Scientist: One tyrosine stands out on this target, the only one at the site, sitting on a helix among glutamines, a histidine and a methionine. The target is a BolA family transcriptional regulator from Candidatus Woesearchaeota, and the binder is an antibody Fv.
Target sequence: MMELFEKIKTKIESTLCDSFVEVRNERSQHVGHSAGGAHVGIKVIYEGFKDKTIVEQHQMIYRILKDEMKTEIHSLQIETKVN
Starting heavy and light variable domains: VH: DVQLQESGPSLVKPSQTLSLTCSVTGDAEVDDFWSWIRKFPGNRLEYMGYVFGFGFYNYNPSLKSRISITRDTSKNQYYLDLNSVTTEDTATYYCANPLHPYWGQGTLVTVSA VL: DIVLTQSPATLSVTPGNSVSLSCRASQSVSNYLHWYQQKSHESPRLLIKYNSTRLSGIPSRFRGRGRGTRFRLSINSVETEDFGMYFCQQASTTPITFGGGTKLEIK

Folding the sequences together gives this model.
Amino acid sequence: MMELFEKIKTKIESTLCDSFVEVRNERSQHVGHSAGGAHVGIKVIYEGFKDKTIVEQHQMIYRILKDEMKTEIHSLQIETKVN
Amino acid sequence: DVQLQESGPSLVKPSQTLSLTCSVTGDAEVDDFWSWIRKFPGNRLEYMGYVFGFGFYNYNPSLKSRISITRDTSKNQYYLDLNSVTTEDTATYYCANPLHPYWGQGTLVTVSA
Amino acid sequence: DIVLTQSPATLSVTPGNSVSLSCRASQSVSNYLHWYQQKSHESPRLLIKYNSTRLSGIPSRFRGRGRGTRFRLSINSVETEDFGMYFCQQASTTPITFGGGTKLEIK
Repeated sequence: MMELFEKIKTKIESTLCDSFVEVRNERSQHVGHSAGGAHVGIKVIYEGFKDKTIVEQHQMIYRILKDEMKTEIHSLQIETKVN
Repeated sequence: DVQLQESGPSLVKPSQTLSLTCSVTGDAEVDDFWSWIRKFPGNRLEYMGYVFGFGFYNYNPSLKSRISITRDTSKNQYYLDLNSVTTEDTATYYCANPLHPYWGQGTLVTVSA
Repeated sequence: DIVLTQSPATLSVTPGNSVSLSCRASQSVSNYLHWYQQKSHESPRLLIKYNSTRLSGIPSRFRGRGRGTRFRLSINSVETEDFGMYFCQQASTTPITFGGGTKLEIK
């Protein structure tokens, strides 16, 4: 869990230069999802979101974590901000 | 060149789960966002939520305890489940892609005893 | 949630005249505002994305303007095919929200 969270944080920050990333456990906030894998919440502050819709911003994060979504992350919540 | 078609029951009883299917034909992008939107009587639109891939989802907070949006990529189908419906959930339901201007034709679901 | 307030609720116009529809956001959405048209028994049709970019096939008489919290959709020389509902939609913040709509009807 902690190792996965640090992996997620590092991967996003290395891809989105000068971003700020917080990663948290979201297990208690999901409905309709089965057990297995991690329930992850992510907040990303990044200037590069400035020219993107909210859906496009979420897509950028999802694509960075595509491999982890297949095996390690069961569900993902994303909050994005420009700054 | 993408076609979206909603299907499912037109009448659902209160307290039941409303279940709809969106069938996608044509060459849709693999990581596409798929969403559900509903239009109430009186022309009010509500964006219910969207999903990517295997486990990313974003639900309208007004629905998050009742809504589930899932997919079956082998069948090019996307599903809406809305639990514990009331007459307030009577609406026309559309599937749509938030990244492209593709909307289905809509399906009216009436919630009535 | 970002509330979009559209005004007027109903706008009556004689074909050939021009109209302007208003959409106001409760907080800034930058230019991430879209305009939809919906005629009776049809799905919503995206007219304008990112405030001012017309979709392919949309007549040039449709024009979007604004930024931040104040947006307008102009229709110059309204044609009979233009009557119906018009909705604004913000795409800046989740949940994605729509305005309450303006009904454009024949005077």

Colleague: That tyrosine is the target's Y62. In the starting model, heavy F52 and F56 pack against it, and heavy F33 and L99 cover V55 and Q59 nearby. The light chain reaches the K50-T53 loop and I54. Antibody numbering here is simply sequential along each chain. Both the structures and the binding calls come from computation; nothing has been measured.

Scientist: I'm planning to introduce light Y32N, in CDR-L1. What happens to binding?

Colleague: Binding is predicted to increase, so this variant becomes the baseline. Y32's side chain H-bonds to the backbone of target K50, D51 and K52 and packs on the last two. N32 bonds to the backbone of K52 and T53 and packs on T53, while light I96 gains contact with I54. Perhaps a small polar side chain suits this polar loop better than a bulky ring.

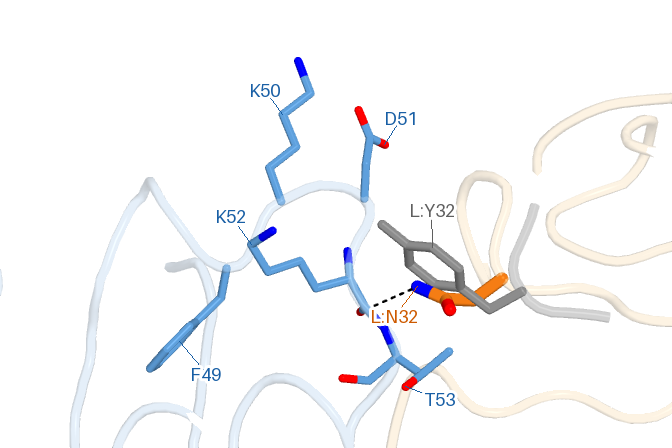
Light Y32N beside target K50, D51, K52 and T53, with the old side chain gray, the new one orange and the target blue. Throughout, dashed lines are the polar contacts of just the one model drawn; the text counts only contacts that most of the models share.

Scientist: How would you describe the impact of heavy G55N + light T93D on binding?

Colleague: Positive, most likely, on the predictions, and the pair joins the baseline. In CDR-H2, G55 offers only backbone pairing with target L76. N55 keeps that, and its side chain adds H-bonds to the backbone of M69 and I73 plus packing on M69. In CDR-L3, D93 grazes I54 just as T93 does. The visible gains are on the heavy side, but the pair can't be separated.

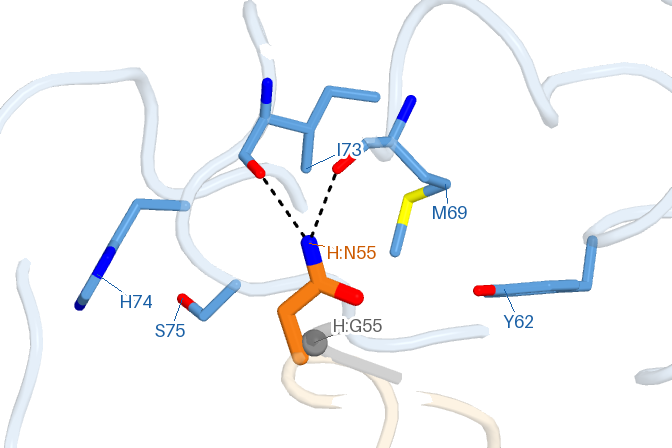
Heavy G55N beside target M69, I73 and H74.

Scientist: Answer with up, down, or flat: how does the light S92Q + D93L variant affect binding?

Colleague: Down, by prediction, so the baseline stays. Both CDR-L3 positions touch target I54 only lightly before and after. The contacts don't explain the drop, and neither mutation can be singled out.

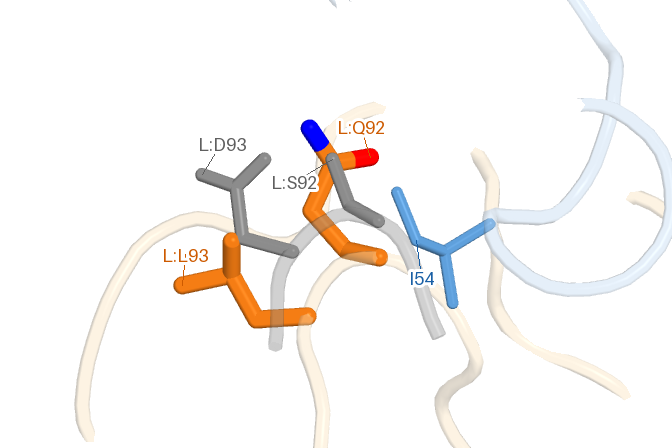
Light S92Q and D93L beside target I54.

Scientist: I'm planning to introduce heavy N55F + light A91Y. What happens to binding?

Colleague: Binding is predicted to decrease, and the baseline is unchanged. F55 keeps the backbone pairing with target L76 and packs on M69, H74 and S75, but it loses N55's side-chain H-bonds to the backbone of M69 and I73. In CDR-L3, Y91 keeps its backbone pairing with I54 and loses A91's packing on T53. The whole pose shifts, and heavy P98 leaves V55. Phenylalanine's inability to replace those H-bonds may contribute.

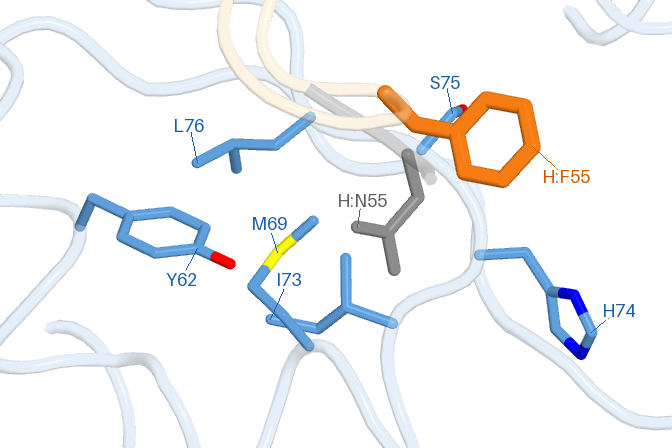
Heavy N55F beside target M69, I73, H74 and S75.

Scientist: How would you describe the impact of heavy F33L + light S92P on binding?

Colleague: Strongly negative, most likely, as modelled; the baseline holds. Locally it looks harmless. L33, in CDR-H1, packs on target V55, where F33 has no steady contact in this baseline, and P92 gains a backbone H-bond to Q57. But the pose moves, and heavy L99 loses E56 and Q59. That shift may outweigh the local gains, though which mutation causes it is unclear.

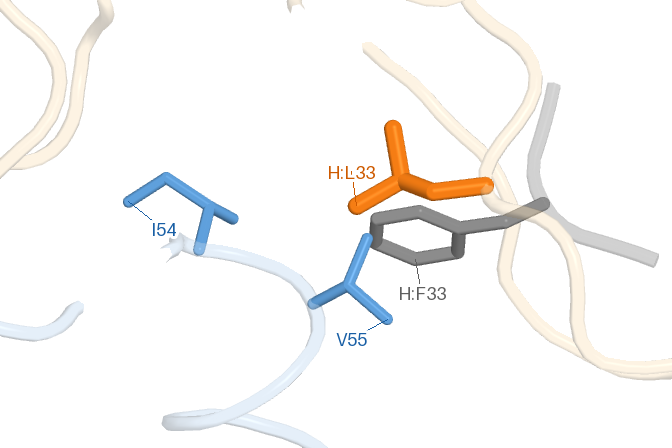
Heavy F33L beside target I54 and V55, with the old binder laid onto the new pose.

Scientist: Up, down, or flat: how does the heavy L99K + P101G + light A91V variant affect binding?

Colleague: Up, the predictions say, and all three mutations enter the baseline. That is surprising in CDR-H3, where L99 packs on target V55, E56 and Q59 but K99 touches nothing steadily. G101, like P101, makes no steady contact. V91 keeps A91's packing on T53 and backbone pairing with I54. The pose shifts again: heavy Y50 trades V55 for H58, and F56 gains M69. The contacts don't say which mutation helps.

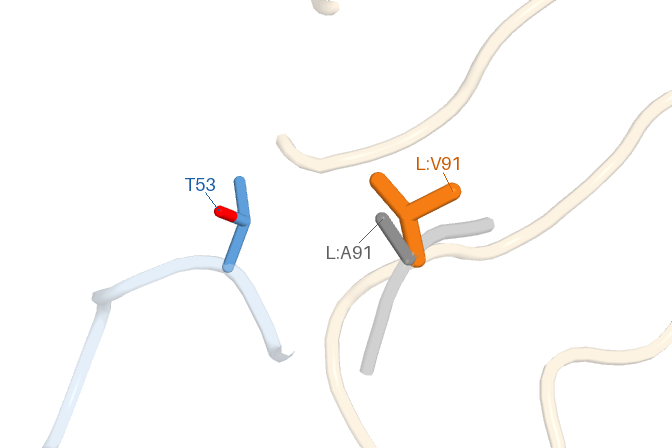
Light A91V beside target T53.

Scientist: I'm planning to introduce heavy G53I + P98L. What happens to binding?

Colleague: Binding is expected to increase, so both carry forward. G53, in CDR-H2, has no steady contact; I53 packs on target Y62. In CDR-H3, P98 touches nothing steadily and L98 only grazes V55. Heavy F54 now packs on Y62, M69 and K70, although N55 loses its side-chain H-bonds to the backbone of M69 and I73. A greasy side chain against the tyrosine ring is a plausible part of the gain.

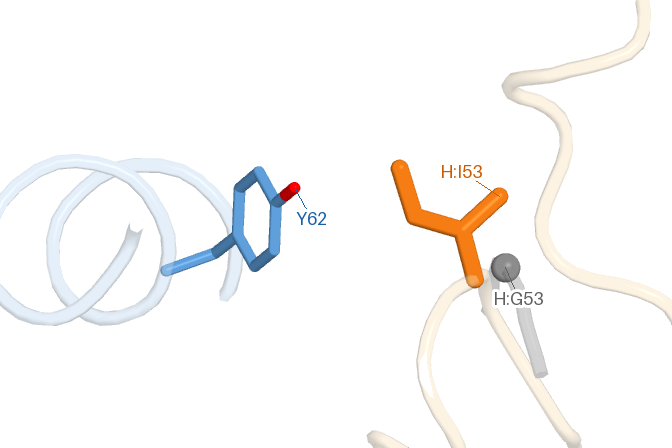
Heavy G53I beside target Y62.

Scientist: How would you describe the impact of heavy Y59K + light T94V on binding?

Colleague: Strongly negative, most likely, by computation, and the baseline stays. K59, at the end of CDR-H2, packs on target Q77, which Y59 merely grazes. V94 still packs on I54 but loses T94's backbone H-bond to K81, and light V91 comes away from T53. The weakened light-chain contacts may matter, but the two mutations aren't separated.

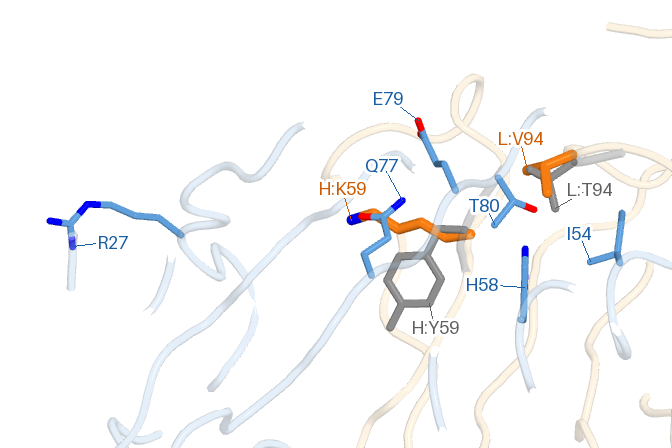
Light T94V and heavy Y59K beside target I54, Q77 and T80.

Scientist: Up, down, or flat: how does the heavy F56H + L98Y variant affect binding?

Colleague: Down, and by a wide margin in the predictions; the baseline is kept. F56 packs on target H58, Y62, M69, L76 and I78. H56 bonds to the backbone of M69 and L76 but gives up H58, Y62 and I78. Y98 gains an H-bond to T53 and packing on V55, while heavy I53 and F54 both leave Y62. A polar ring may suit this largely greasy patch poorly.

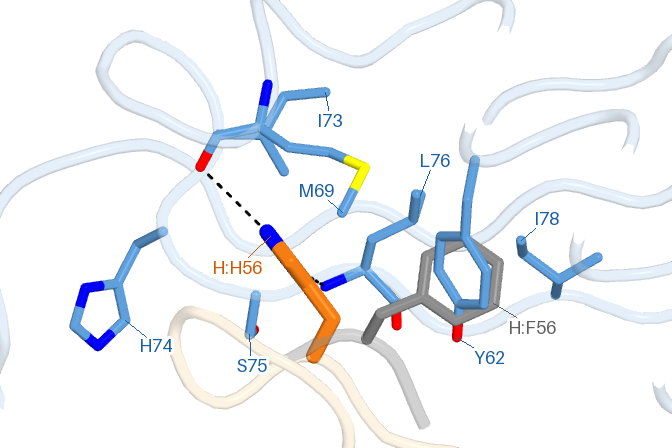
Heavy F56H beside target Y62, M69, L76 and I78.

Scientist: I'm planning to introduce heavy F54D alone. What happens to binding?

Colleague: Binding is predicted to increase, and D54 joins the baseline. F54 packs on target Y62, M69 and K70. D54 still packs on Y62 and M69, H-bonds to Y62 and forms a salt bridge with K70. Opposite charges meeting is a reasonable explanation, and as a single mutation it takes the credit. Light T94 also picks up H-bonds to T80.

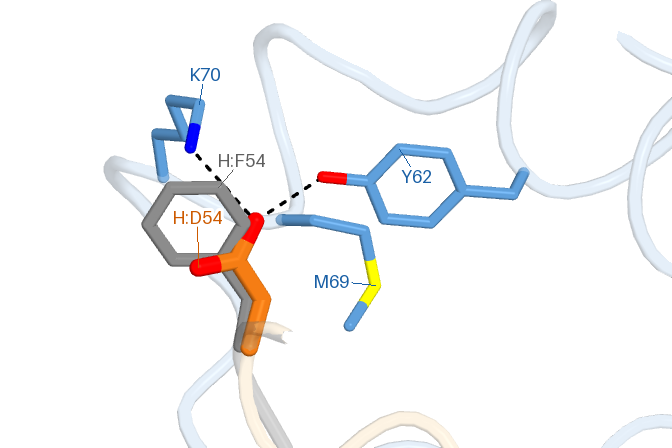
Heavy F54D beside target Y62, M69 and K70.

Scientist: How would you describe the impact of heavy I53V + light I96Y on binding?

Colleague: Strongly negative, most likely, in the modelling, so the baseline is untouched. V53 still packs on target Y62. In CDR-L3, Y96 packs on I54, which I96 only grazes. Elsewhere, light S30 loses packing on D51, N32 its H-bond to the K52 backbone, and V91 its contact with T53. The larger tyrosine may disturb the light-chain fit, but that is a guess from a paired change.

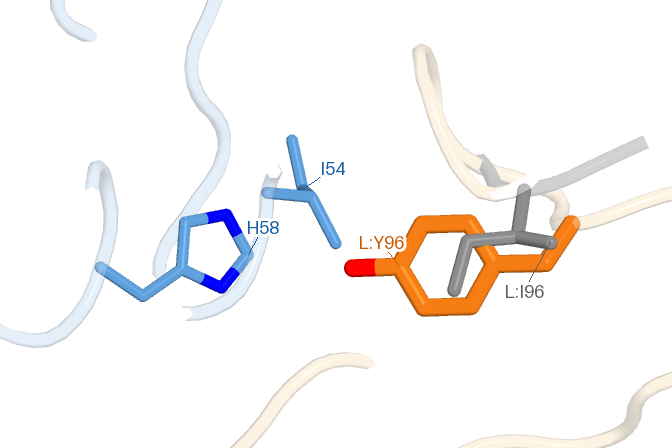
Light I96Y beside target I54 and H58.

Scientist: Up, down, or flat: how does the heavy F33E + Y59E + light I96V variant affect binding?

Colleague: Down, as predicted, and the baseline remains. F33 now packs on target V55, H58 and Q59, whereas E33 only grazes V55. E59 loses Y59's backbone H-bond to Q77, and V96 grazes I54 as I96 does. Light D93 also leaves K81, and T94 loses its T80 bonds. Swapping an aromatic ring for a charge at 33 probably costs packing, though three mutations share the result.

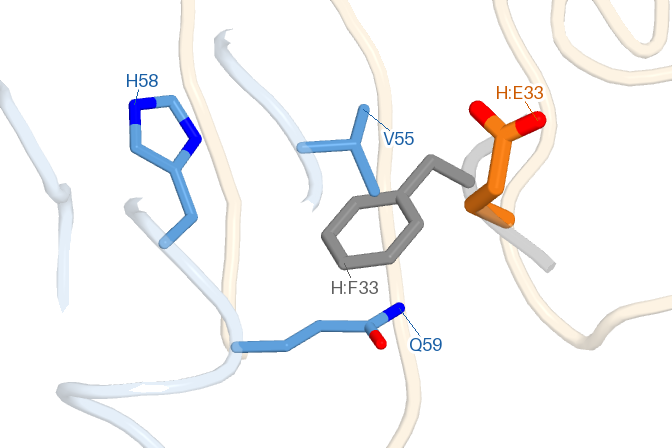
Heavy F33E beside target V55, H58 and Q59.

Scientist: I'm planning to introduce heavy Y50I + Y57E. What happens to binding?

Colleague: Binding is predicted to decrease sharply; the baseline stands. Y50 H-bonds to target H58 and packs on it. Y57 packs on S75, L76 and Q77 and pairs through its backbone with L76 and I78. With both CDR-H2 tyrosines replaced, the model no longer settles on a reliable arrangement, so there are no new contacts to interpret. Isoleucine can't supply the lost side-chain H-bond, which may be part of it.

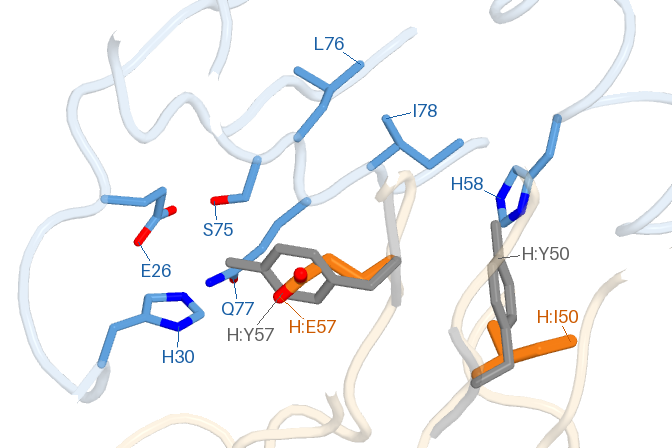
Heavy Y50I and Y57E beside target H58, S75, L76 and Q77.

Scientist: How would you describe the impact of heavy F56Y + Y57D on binding?

Colleague: Strongly negative, most likely, on the computed ranking, with no change to the baseline. F56 still covers target H58, Y62, M69, L76 and I78, and Y57 lies along S75, L76 and Q77. The variant again yields no dependable pose. D57 brings charge and loses the aromatic ring, a possible cause, but Y56 changes alongside it.

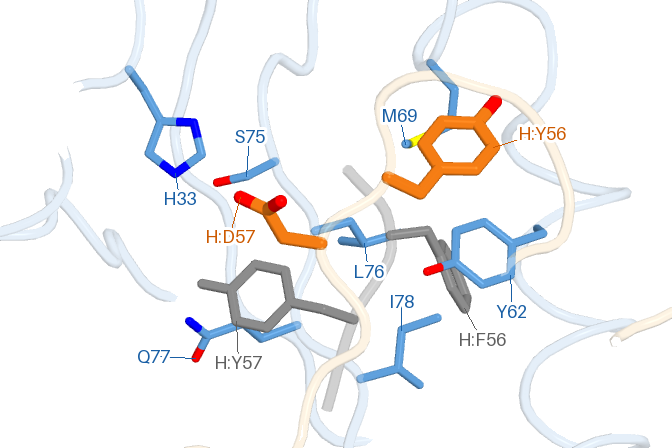
Heavy F56Y and Y57D beside target Y62, M69, L76 and Q77.

Scientist: Up, down, or flat: how does the heavy F56V + light N32T variant affect binding?

Colleague: Up, according to the predictions, and both become part of the baseline. V56 drops F56's contact with target H58 but keeps Y62, M69, L76 and I78. T32 gives up N32's side-chain H-bond to the K52 backbone and packs on D51, K52 and T53. Light S30 and N31 gain H-bonds to D51, while heavy D54 loses its salt bridge with K70. Valine may be a compact, greasy fit for the patch, but the credit is shared.

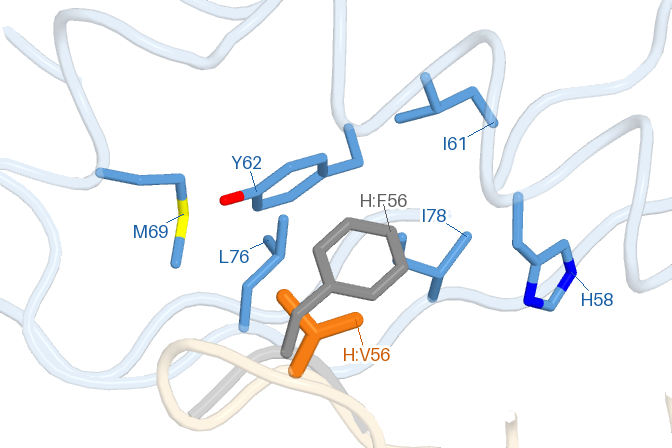
Heavy F56V beside target H58, Y62, M69, L76 and I78.

Scientist: I'm planning to introduce light S30K. What happens to binding?

Colleague: Binding is predicted to stay put, so the baseline keeps S30. That CDR-L1 serine H-bonds to target D51, side chain and backbone, and packs on it. K30 packs on K50 instead. Putting lysine beside lysine is unfavorable on charge, yet the prediction barely registers the exchange.

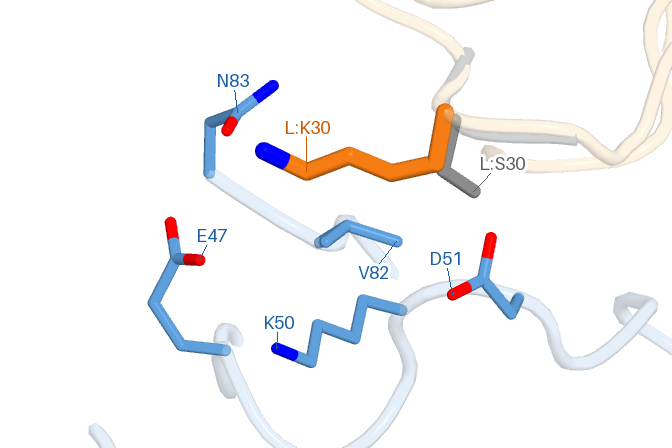
Light S30K beside target K50 and D51.

Scientist: How would you describe the impact of heavy Y59F on binding?

Colleague: Negligible, most likely, as computed, and the baseline keeps Y59. F59 retains the backbone H-bond to target Q77. Since only the hydroxyl is lost, that group seems dispensable here.

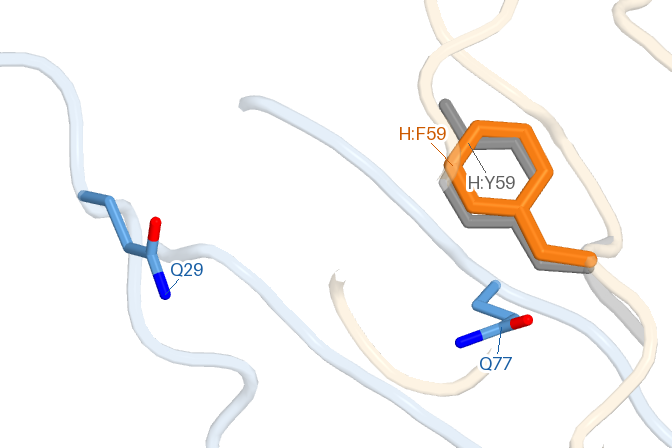
Heavy Y59F beside target Q29 and Q77.

Scientist: So which design comes out on top?

Colleague: The baseline set by heavy F56V + light N32T, predicted to bind far better than the start, with a confident modelled interface.
Final heavy and light variable domains: VH: DVQLQESGPSLVKPSQTLSLTCSVTGDAEVDDFWSWIRKFPGNRLEYMGYVFIDNVYNYNPSLKSRISITRDTSKNQYYLDLNSVTTEDTATYYCANLKHGYWGQGTLVTVSA VL: DIVLTQSPATLSVTPGNSVSLSCRASQSVSNTLHWYQQKSHESPRLLIKYNSTRLSGIPSRFRGRGRGTRFRLSINSVETEDFGMYFCQQVSDTPITFGGGTKLEIK

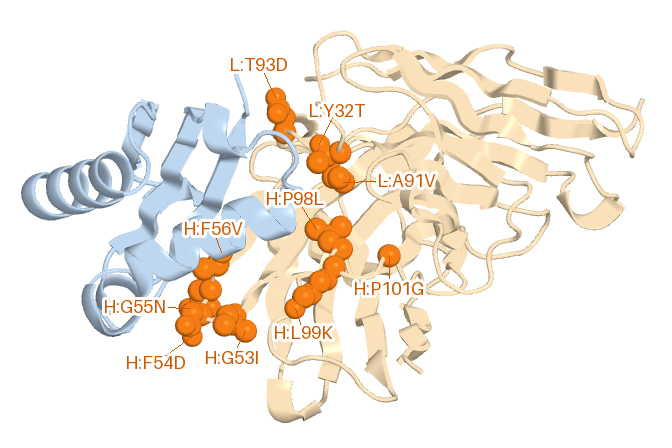
The whole final complex, target pale blue and binder pale orange, with side chains that differ from the start as orange spheres.

Scientist: What does this target want from a binder?

Colleague: The predictions favor a CDR-H2 that does most of the work. Around target Y62, they favor a greasy side chain at heavy 53 and an acid at 54; only the acid is tested alone. Heavy 55 seems to want a small polar residue that preserves the L76 pairing, and N55 ends up bonding to the H74 backbone. Heavy 56 faces Y62, M69, L76 and I78, where compact and greasy looks best; histidine and tyrosine appear only in losing pairs.

Keep the tyrosines at heavy 50 and 57, and avoid acids at 57: both variants carrying one lose their pose. An aromatic at heavy 33 looks safest, since leucine and glutamate both sit in losing combinations. At heavy 59, phenylalanine works as well as tyrosine, while lysine and glutamate appear only in losers.

On the light chain, small polar residues at 32 suit the K50-T53 loop, and valine at 91 fits against T53. Keep T94 for its bonds to T80 and K81, D93 near K81, and I96 against I54. Avoid bulk at 91 and 96, with the caveat that those warnings come from combined mutations. CDR-H3 is the least settled: K99 makes no steady contact, yet arrives in a winning trio.